Student: What is the starting design, and how does it sit?

Tutor: It is a nanobody against a bacterial mannose-6-phosphate isomerase of the cupin superfamily. Every structure and binding effect here comes from computer modelling, not measurement.

Student: The target sequence is: MSEAVVSPVQRVRTVPKPWGHEEIFALVEGRFCGKTLHVKAGHSLSLQYHEVKEEVIAVQSGNALVEVGPDATALTELRLGPGDSLHLPPGMVHRVTAIDDLVLLEASTTELDDVVRLEDRYGREGTSAP

The starting binder, numbered sequentially along its chain, is: QVQLQESGGGSVQAGGSLRLSCVASGSIIDILLMDWYRQAPGKQRELVAGILANGSATYGDFVKGRFTISRDNAKNTVYLQMDSLKPEDTAVYYCAALIRITRIRAERYWGHGTQVTVSS

This is the structural model for those sequences.
Amino acid sequence: MSEAVVSPVQRVRTVPKPWGHEEIFALVEGRFCGKTLHVKAGHSLSLQYHEVKEEVIAVQSGNALVEVGPDATALTELRLGPGDSLHLPPGMVHRVTAIDDLVLLEASTTELDDVVRLEDRYGREGTSAP
Amino acid sequence: QVQLQESGGGSVQAGGSLRLSCVASGSIIDILLMDWYRQAPGKQRELVAGILANGSATYGDFVKGRFTISRDNAKNTVYLQMDSLKPEDTAVYYCAALIRITRIRAERYWGHGTQVTVSS
Repeated sequence: MSEAVVSPVQRVRTVPKPWGHEEIFALVEGRFCGKTLHVKAGHSLSLQYHEVKEEVIAVQSGNALVEVGPDATALTELRLGPGDSLHLPPGMVHRVTAIDDLVLLEASTTELDDVVRLEDRYGREGTSAP
Repeated sequence: QVQLQESGGGSVQAGGSLRLSCVASGSIIDILLMDWYRQAPGKQRELVAGILANGSATYGDFVKGRFTISRDNAKNTVYLQMDSLKPEDTAVYYCAALIRITRIRAERYWGHGTQVTVSS
């Protein structure tokens, strides 16, 4: 049985976004990613899906409107508040809008550039730009 | 330009009822959700009730079955039926909505508020 080696302490990585910012607090390549997303009230993430990336989002604070469905013509709406969690499998079209200042938790697989944007309030349609 | 206009506020004795209305007007493709919030002097604004386009409703814990939210999508109107009113329900009631204004944009709007006063 090999001895476990203590991993170095890492700084949480912050990524600026047009709607606020995200903090990547966990990344084990090929295995899992964990993020906190800080979304300013009234701002939205892109209408998007992932080809391979699988994720679960949960609300830590605030309230979110989530539009979700198998394609952009078949969206339904969900309201998520603190303690609510939603599974977003690959291919599921989704858009998150902050009803008030929103903190989301995200657990996902590690395909960070796997984003297909269908609609974006901030002019990023058809890109994976942060 | 989108506007929200509340109506139906007023004074009522404890145990009484009021029905609030909020009409959204302007360049609207659809209304994704409509909420009622309230704010009493010196207190934080709090959610009273909300309703999604699909009819799913959410209520603040203090409501305890006394209020009912409904919406008429054809009239871009949300209603709050308030029954069994208590003096603690005295507040300014605000309509808020998330409204799609183009095919790719939605915006959040607030009304100016309507006073509800419940006397003991």

Which residues meet?

Tutor: In the binder's CDR1, L32 rests on target L65, L33 on target I99, and D35 forms a salt bridge with target R79. In CDR2, L52 lies across target L65, E77, L78 and R79, while N54 hydrogen-bonds to the backbone of target E77. In CDR3, R108 leans on target I99, and R100 sits near target R95, a like charge.

Student: What does the binder swap A106Y do?

Tutor: Predicted affinity is about the same, so the start remains the incumbent, our best design so far. The CDR3 alanine has no stable contact, whereas tyrosine lies against target G42 and T97, with a backbone hydrogen bond to G42. The added contact brings no evident gain.

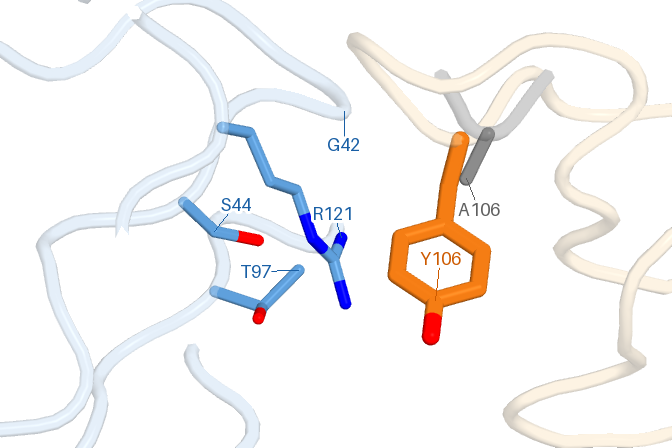
A106Y near target G42, S44, T97 and R121, with the old binder overlaid on the new pose; old side chains are gray, new ones orange and target residues blue. Each close-up shows one of several predicted models, with close polar atoms joined by dashes; a bond that most other predictions lack is treated as absent in the text.

Student: And A53S with S56R, in CDR2?

Tutor: This variant ranks better and becomes the incumbent. Alanine only grazes target E77, but serine's hydroxyl hydrogen-bonds to it. Position 56, previously without a lasting contact, now bonds to the backbone of target E77 and lies against L78. Extra bonds to this strand may be the reason, though neither swap can be credited alone.

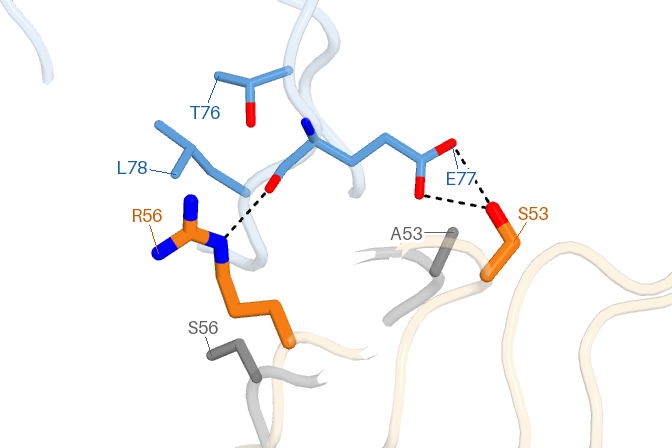
S56R and A53S beside target T76, E77 and L78.

Student: What about I29T in CDR1?

Tutor: It is predicted to improve binding and is carried forward. Neither residue keeps contact with the target. Elsewhere, binder R108 moves away from target R79 while binder R100 approaches target R95, trading one like-charge pairing for another. The contacts don't explain the gain.

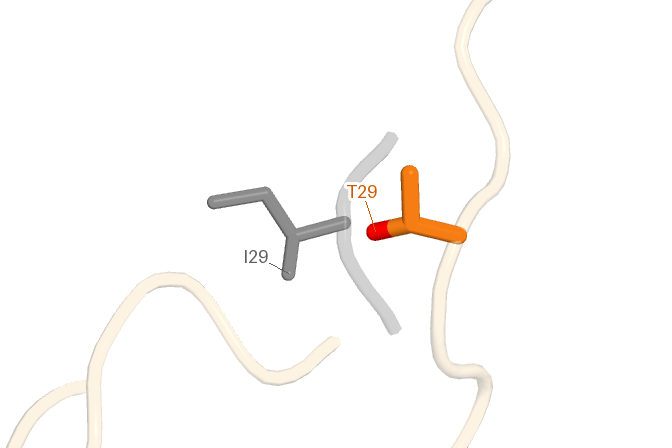
I29T, with no target residue close enough to draw.

Student: Suppose we combine D35E, L52M and R103Y.

Tutor: Computed binding goes down sharply, and the incumbent stays. Glutamate keeps the salt bridge to target R79, and methionine covers the same residues as leucine. In CDR3, tyrosine retains the backbone bond to target R95 but rests on D120 instead of E119. Binder L98 also loses target I99. Longer side chains may fit less well, or arginine may be missed beside acidic E119.

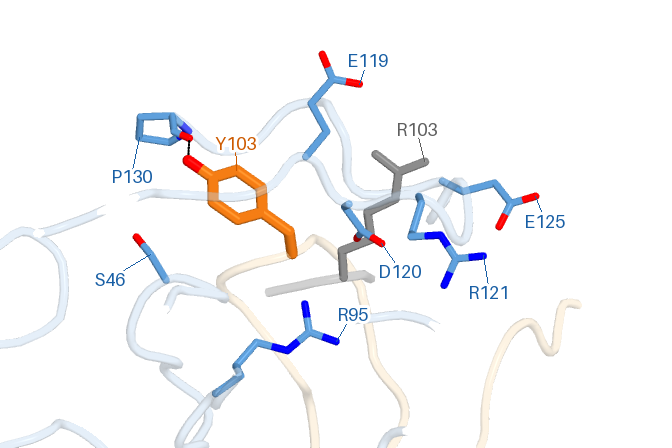
R103Y among target R95, E119, D120 and R121.

Student: How do N54K and A106F fare?

Tutor: They are expected to hurt, so neither is kept. Lysine bonds to the backbone of target L75, and position 54 now holds target E77 through its own backbone. Phenylalanine keeps the backbone bond to target G42 that alanine makes in the incumbent, and adds contact with R121. Binder L52, however, slips off target R79, which may outweigh the additions.

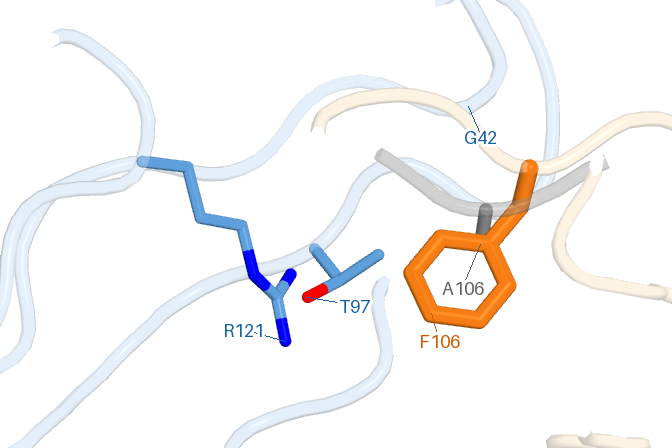
A106F near target G42, T97 and R121.

Student: What happens with L33F, N54L and R105L?

Tutor: The variant ranks far worse and is dropped. Phenylalanine spreads from target I99 onto R79, and L105 touches target G42 as well as H43. But L54 has no side-chain amide for the target's E77 backbone and bonds only through its own main chain. Binder L52, R56 and T58 lose target L65, L78 and R79 respectively, suggesting that CDR2 is unseated.

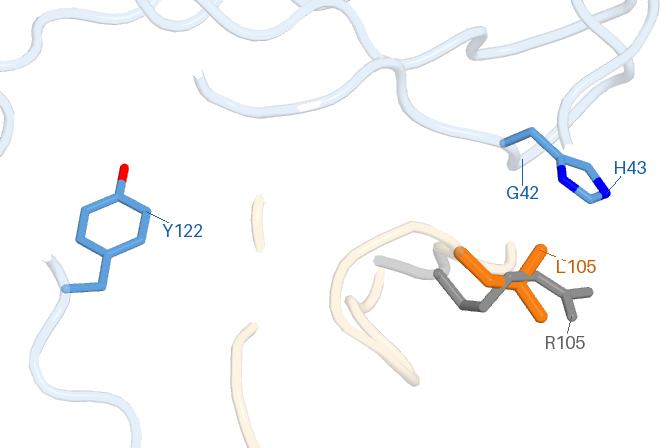
R105L beside target G42, H43 and Y122.

Student: And I104F with A106P in CDR3?

Tutor: Predicted affinity is much lower, leaving the incumbent in place. Binder I104 and A106 make backbone-to-backbone hydrogen bonds with target S44 and G42, and the isoleucine nestles against target R121 and Y122. The replacements lose both bonds and merely brush the surface. Proline has no backbone NH and restricts loop shape, which could break this pairing, though phenylalanine may contribute.

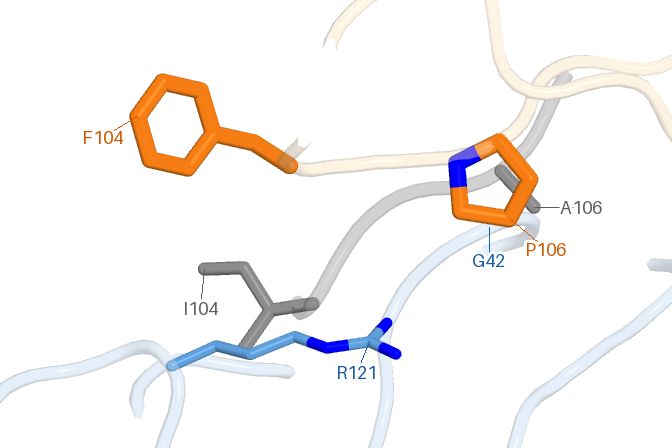
I104F and A106P near target G42 and R121, with the old binder overlaid on the new pose.

Student: What of L33F, T58S and I104R?

Tutor: Together they are predicted to impair binding and aren't kept. Phenylalanine again reaches target R79, while serine, lacking threonine's methyl, scarcely meets it. R104 preserves the backbone bond to target S44 and trades packing on R121 and Y122 for a salt bridge with E119. Binder L98 loses target I99. The new charge pair may not repay the lost packing.

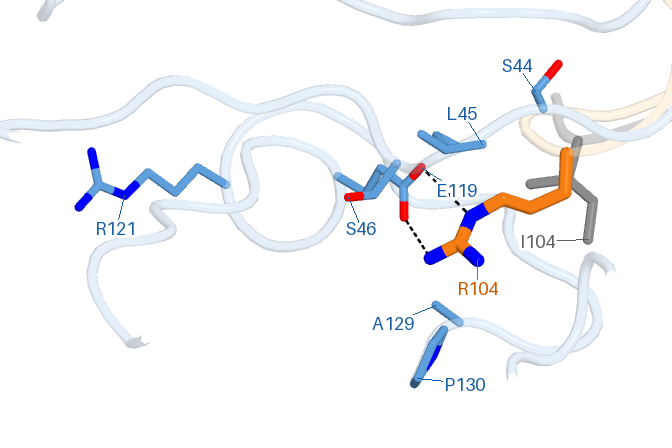
I104R near target S44, E119 and R121.

Student: How about L98N with A106V?

Tutor: Computed binding goes down a long way, so the incumbent holds. In CDR3, leucine gives target I99 a hydrophobic partner, whereas polar asparagine hardly reaches it. Valine keeps the backbone bond to target G42 and adds contact with T97, but binder L52 and T58 both leave target R79. Poorer packing is a plausible cause, and either swap could be behind it.

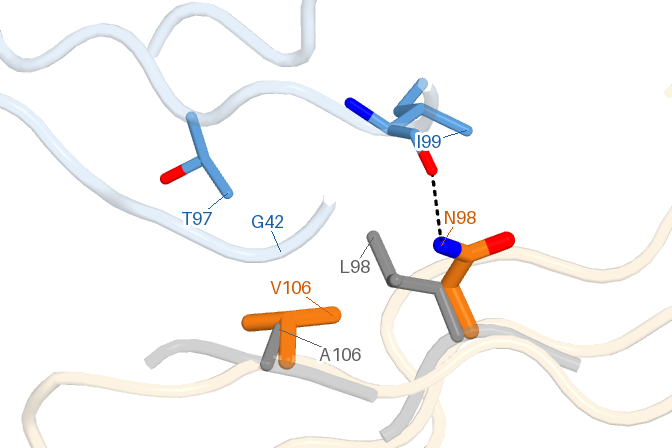
A106V and L98N beside target G42, T97 and I99.

Student: And R56L alone?

Tutor: It ranks about level, and arginine stays. Leucine gives up the bond to the target's E77 backbone and only skims L78, so those contacts seem dispensable. That hints that S53 matters more in the earlier pair, without proving it.

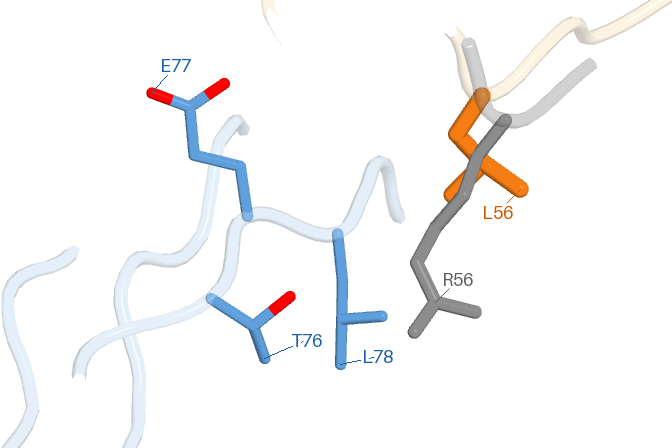
R56L near target T76, E77 and L78.

Student: What do D35L, N54Y and R103L do together?

Tutor: They are expected to hurt badly and are discarded. They replace the binder's partners for target R79, E77 and E119, removing two charges and an amide. No reliable pose emerges, so the new contacts can't be read.

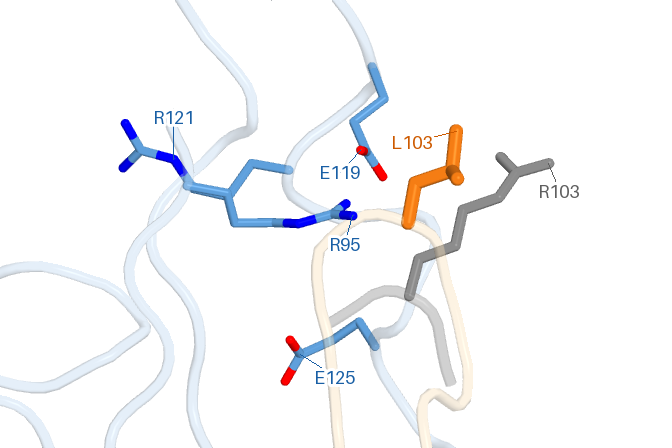
R103L with target R95, E119, R121 and E125.

Student: What about A106H by itself?

Tutor: Predicted affinity is far lower, and alanine stays. Histidine lies against target G42 and T97 and bonds to the G42 backbone, but the backbone-to-backbone bond is gone. Losing that geometry may be costly. Bulk alone is a poor explanation, since tyrosine makes that bond and is neutral, albeit in the starting design.

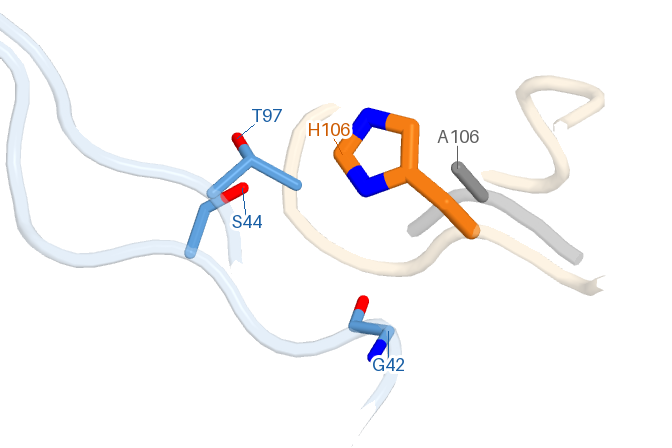
A106H beside target G42, S44 and T97.

Student: And D35S, L52V and A106M?

Tutor: This variant ranks much worse and is set aside. Serine cannot form the salt bridge to target R79, valine has less reach for the patch around target L65, and methionine adds length by target G42. Without a trustworthy pose, these remain guesses.

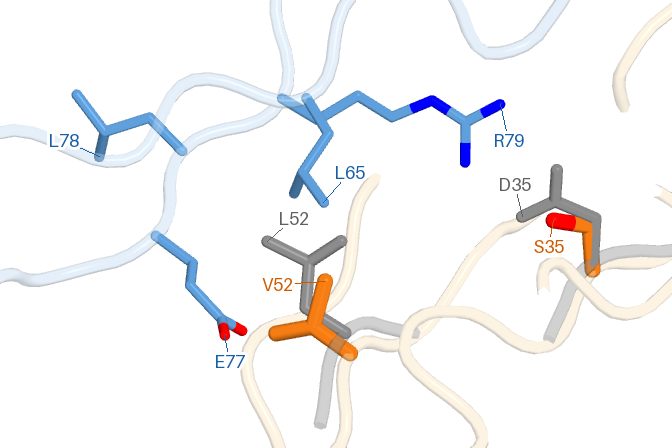
L52V and D35S near target L65, E77, L78 and R79, with the variant overlaid on the earlier design's pose.

Student: How do I104D, R105Y and R108M fare?

Tutor: Computed binding goes up, making this the incumbent. Aspartate keeps the backbone bond to target S44, although it loses isoleucine's packing and sits near like-charged target E119. Tyrosine covers target G42 as well as H43. Methionine gives up a salt bridge with target D100 and most contact with I99. The ring's packing may help, as may less positive charge facing the target's arginines, but no swap is isolated.

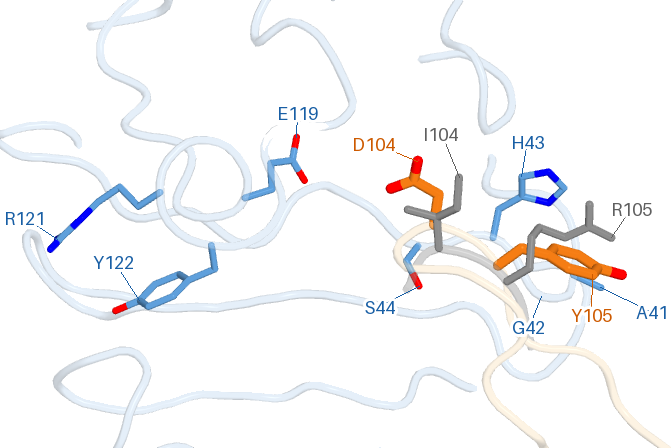
I104D and R105Y near target G42, H43, S44 and E119.

Student: What does D35Y do?

Tutor: It is predicted to impair binding severely, so aspartate stays. A bulky, neutral ring replaces the charged partner of target R79, and no dependable pose remains. As a lone swap, it is the clearest sign that position 35 matters, probably through its salt bridge and compact size.

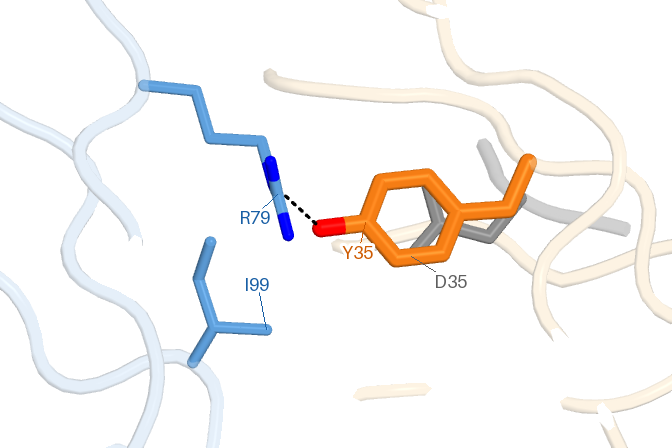
D35Y beside target R79 and I99.

Student: Which design is best overall?

Tutor: The one carrying I29T, A53S, S56R, I104D, R105Y and R108M, which ranks far better than the start and has a confidently predicted interface: QVQLQESGGGSVQAGGSLRLSCVASGSITDILLMDWYRQAPGKQRELVAGILSNGRATYGDFVKGRFTISRDNAKNTVYLQMDSLKPEDTAVYYCAALIRITRDYAEMYWGHGTQVTVSS

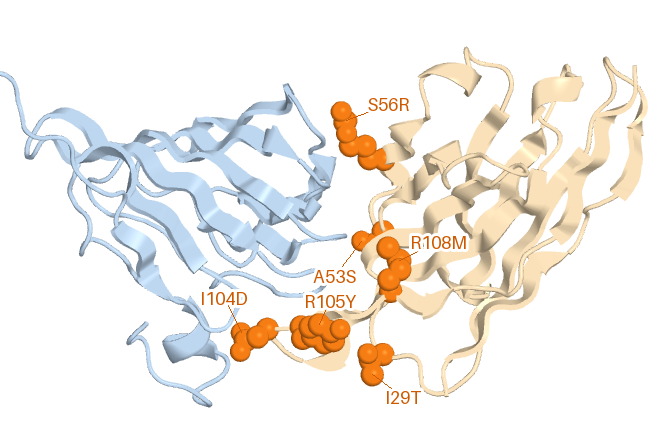
The whole final complex, target pale blue and binder pale orange, with side chains that differ from the start as orange spheres.

Student: So what does this target want from a binder?

Tutor: Along the target's strands, the predictions favor a short acid at binder 35 for R79, leucine at 52 across L65 and E77 to R79, and asparagine at 54 bonding to T76 and the E77 backbone. Binder L32, L33 and T58 add packing on target L65, I99 and R79.

In the best model's CDR3, R100 forms a salt bridge with target E67 and hydrogen-bonds to S44 and T97, while R103 rests on target E119. Binder 104 and 106 pair through their backbones with target S44 and G42, with tyrosine at 105 over G42 and H43. Alanine suffices at 106, and position 56 looks tolerant.

The predictions argue against replacing binder D35, putting histidine at 106, or making combinations that break the backbone pairing, as with proline at 106, or loosen packing on target R79 and I99. Positions changed only in groups are less certain, and whether any of these designs really binds is unknown.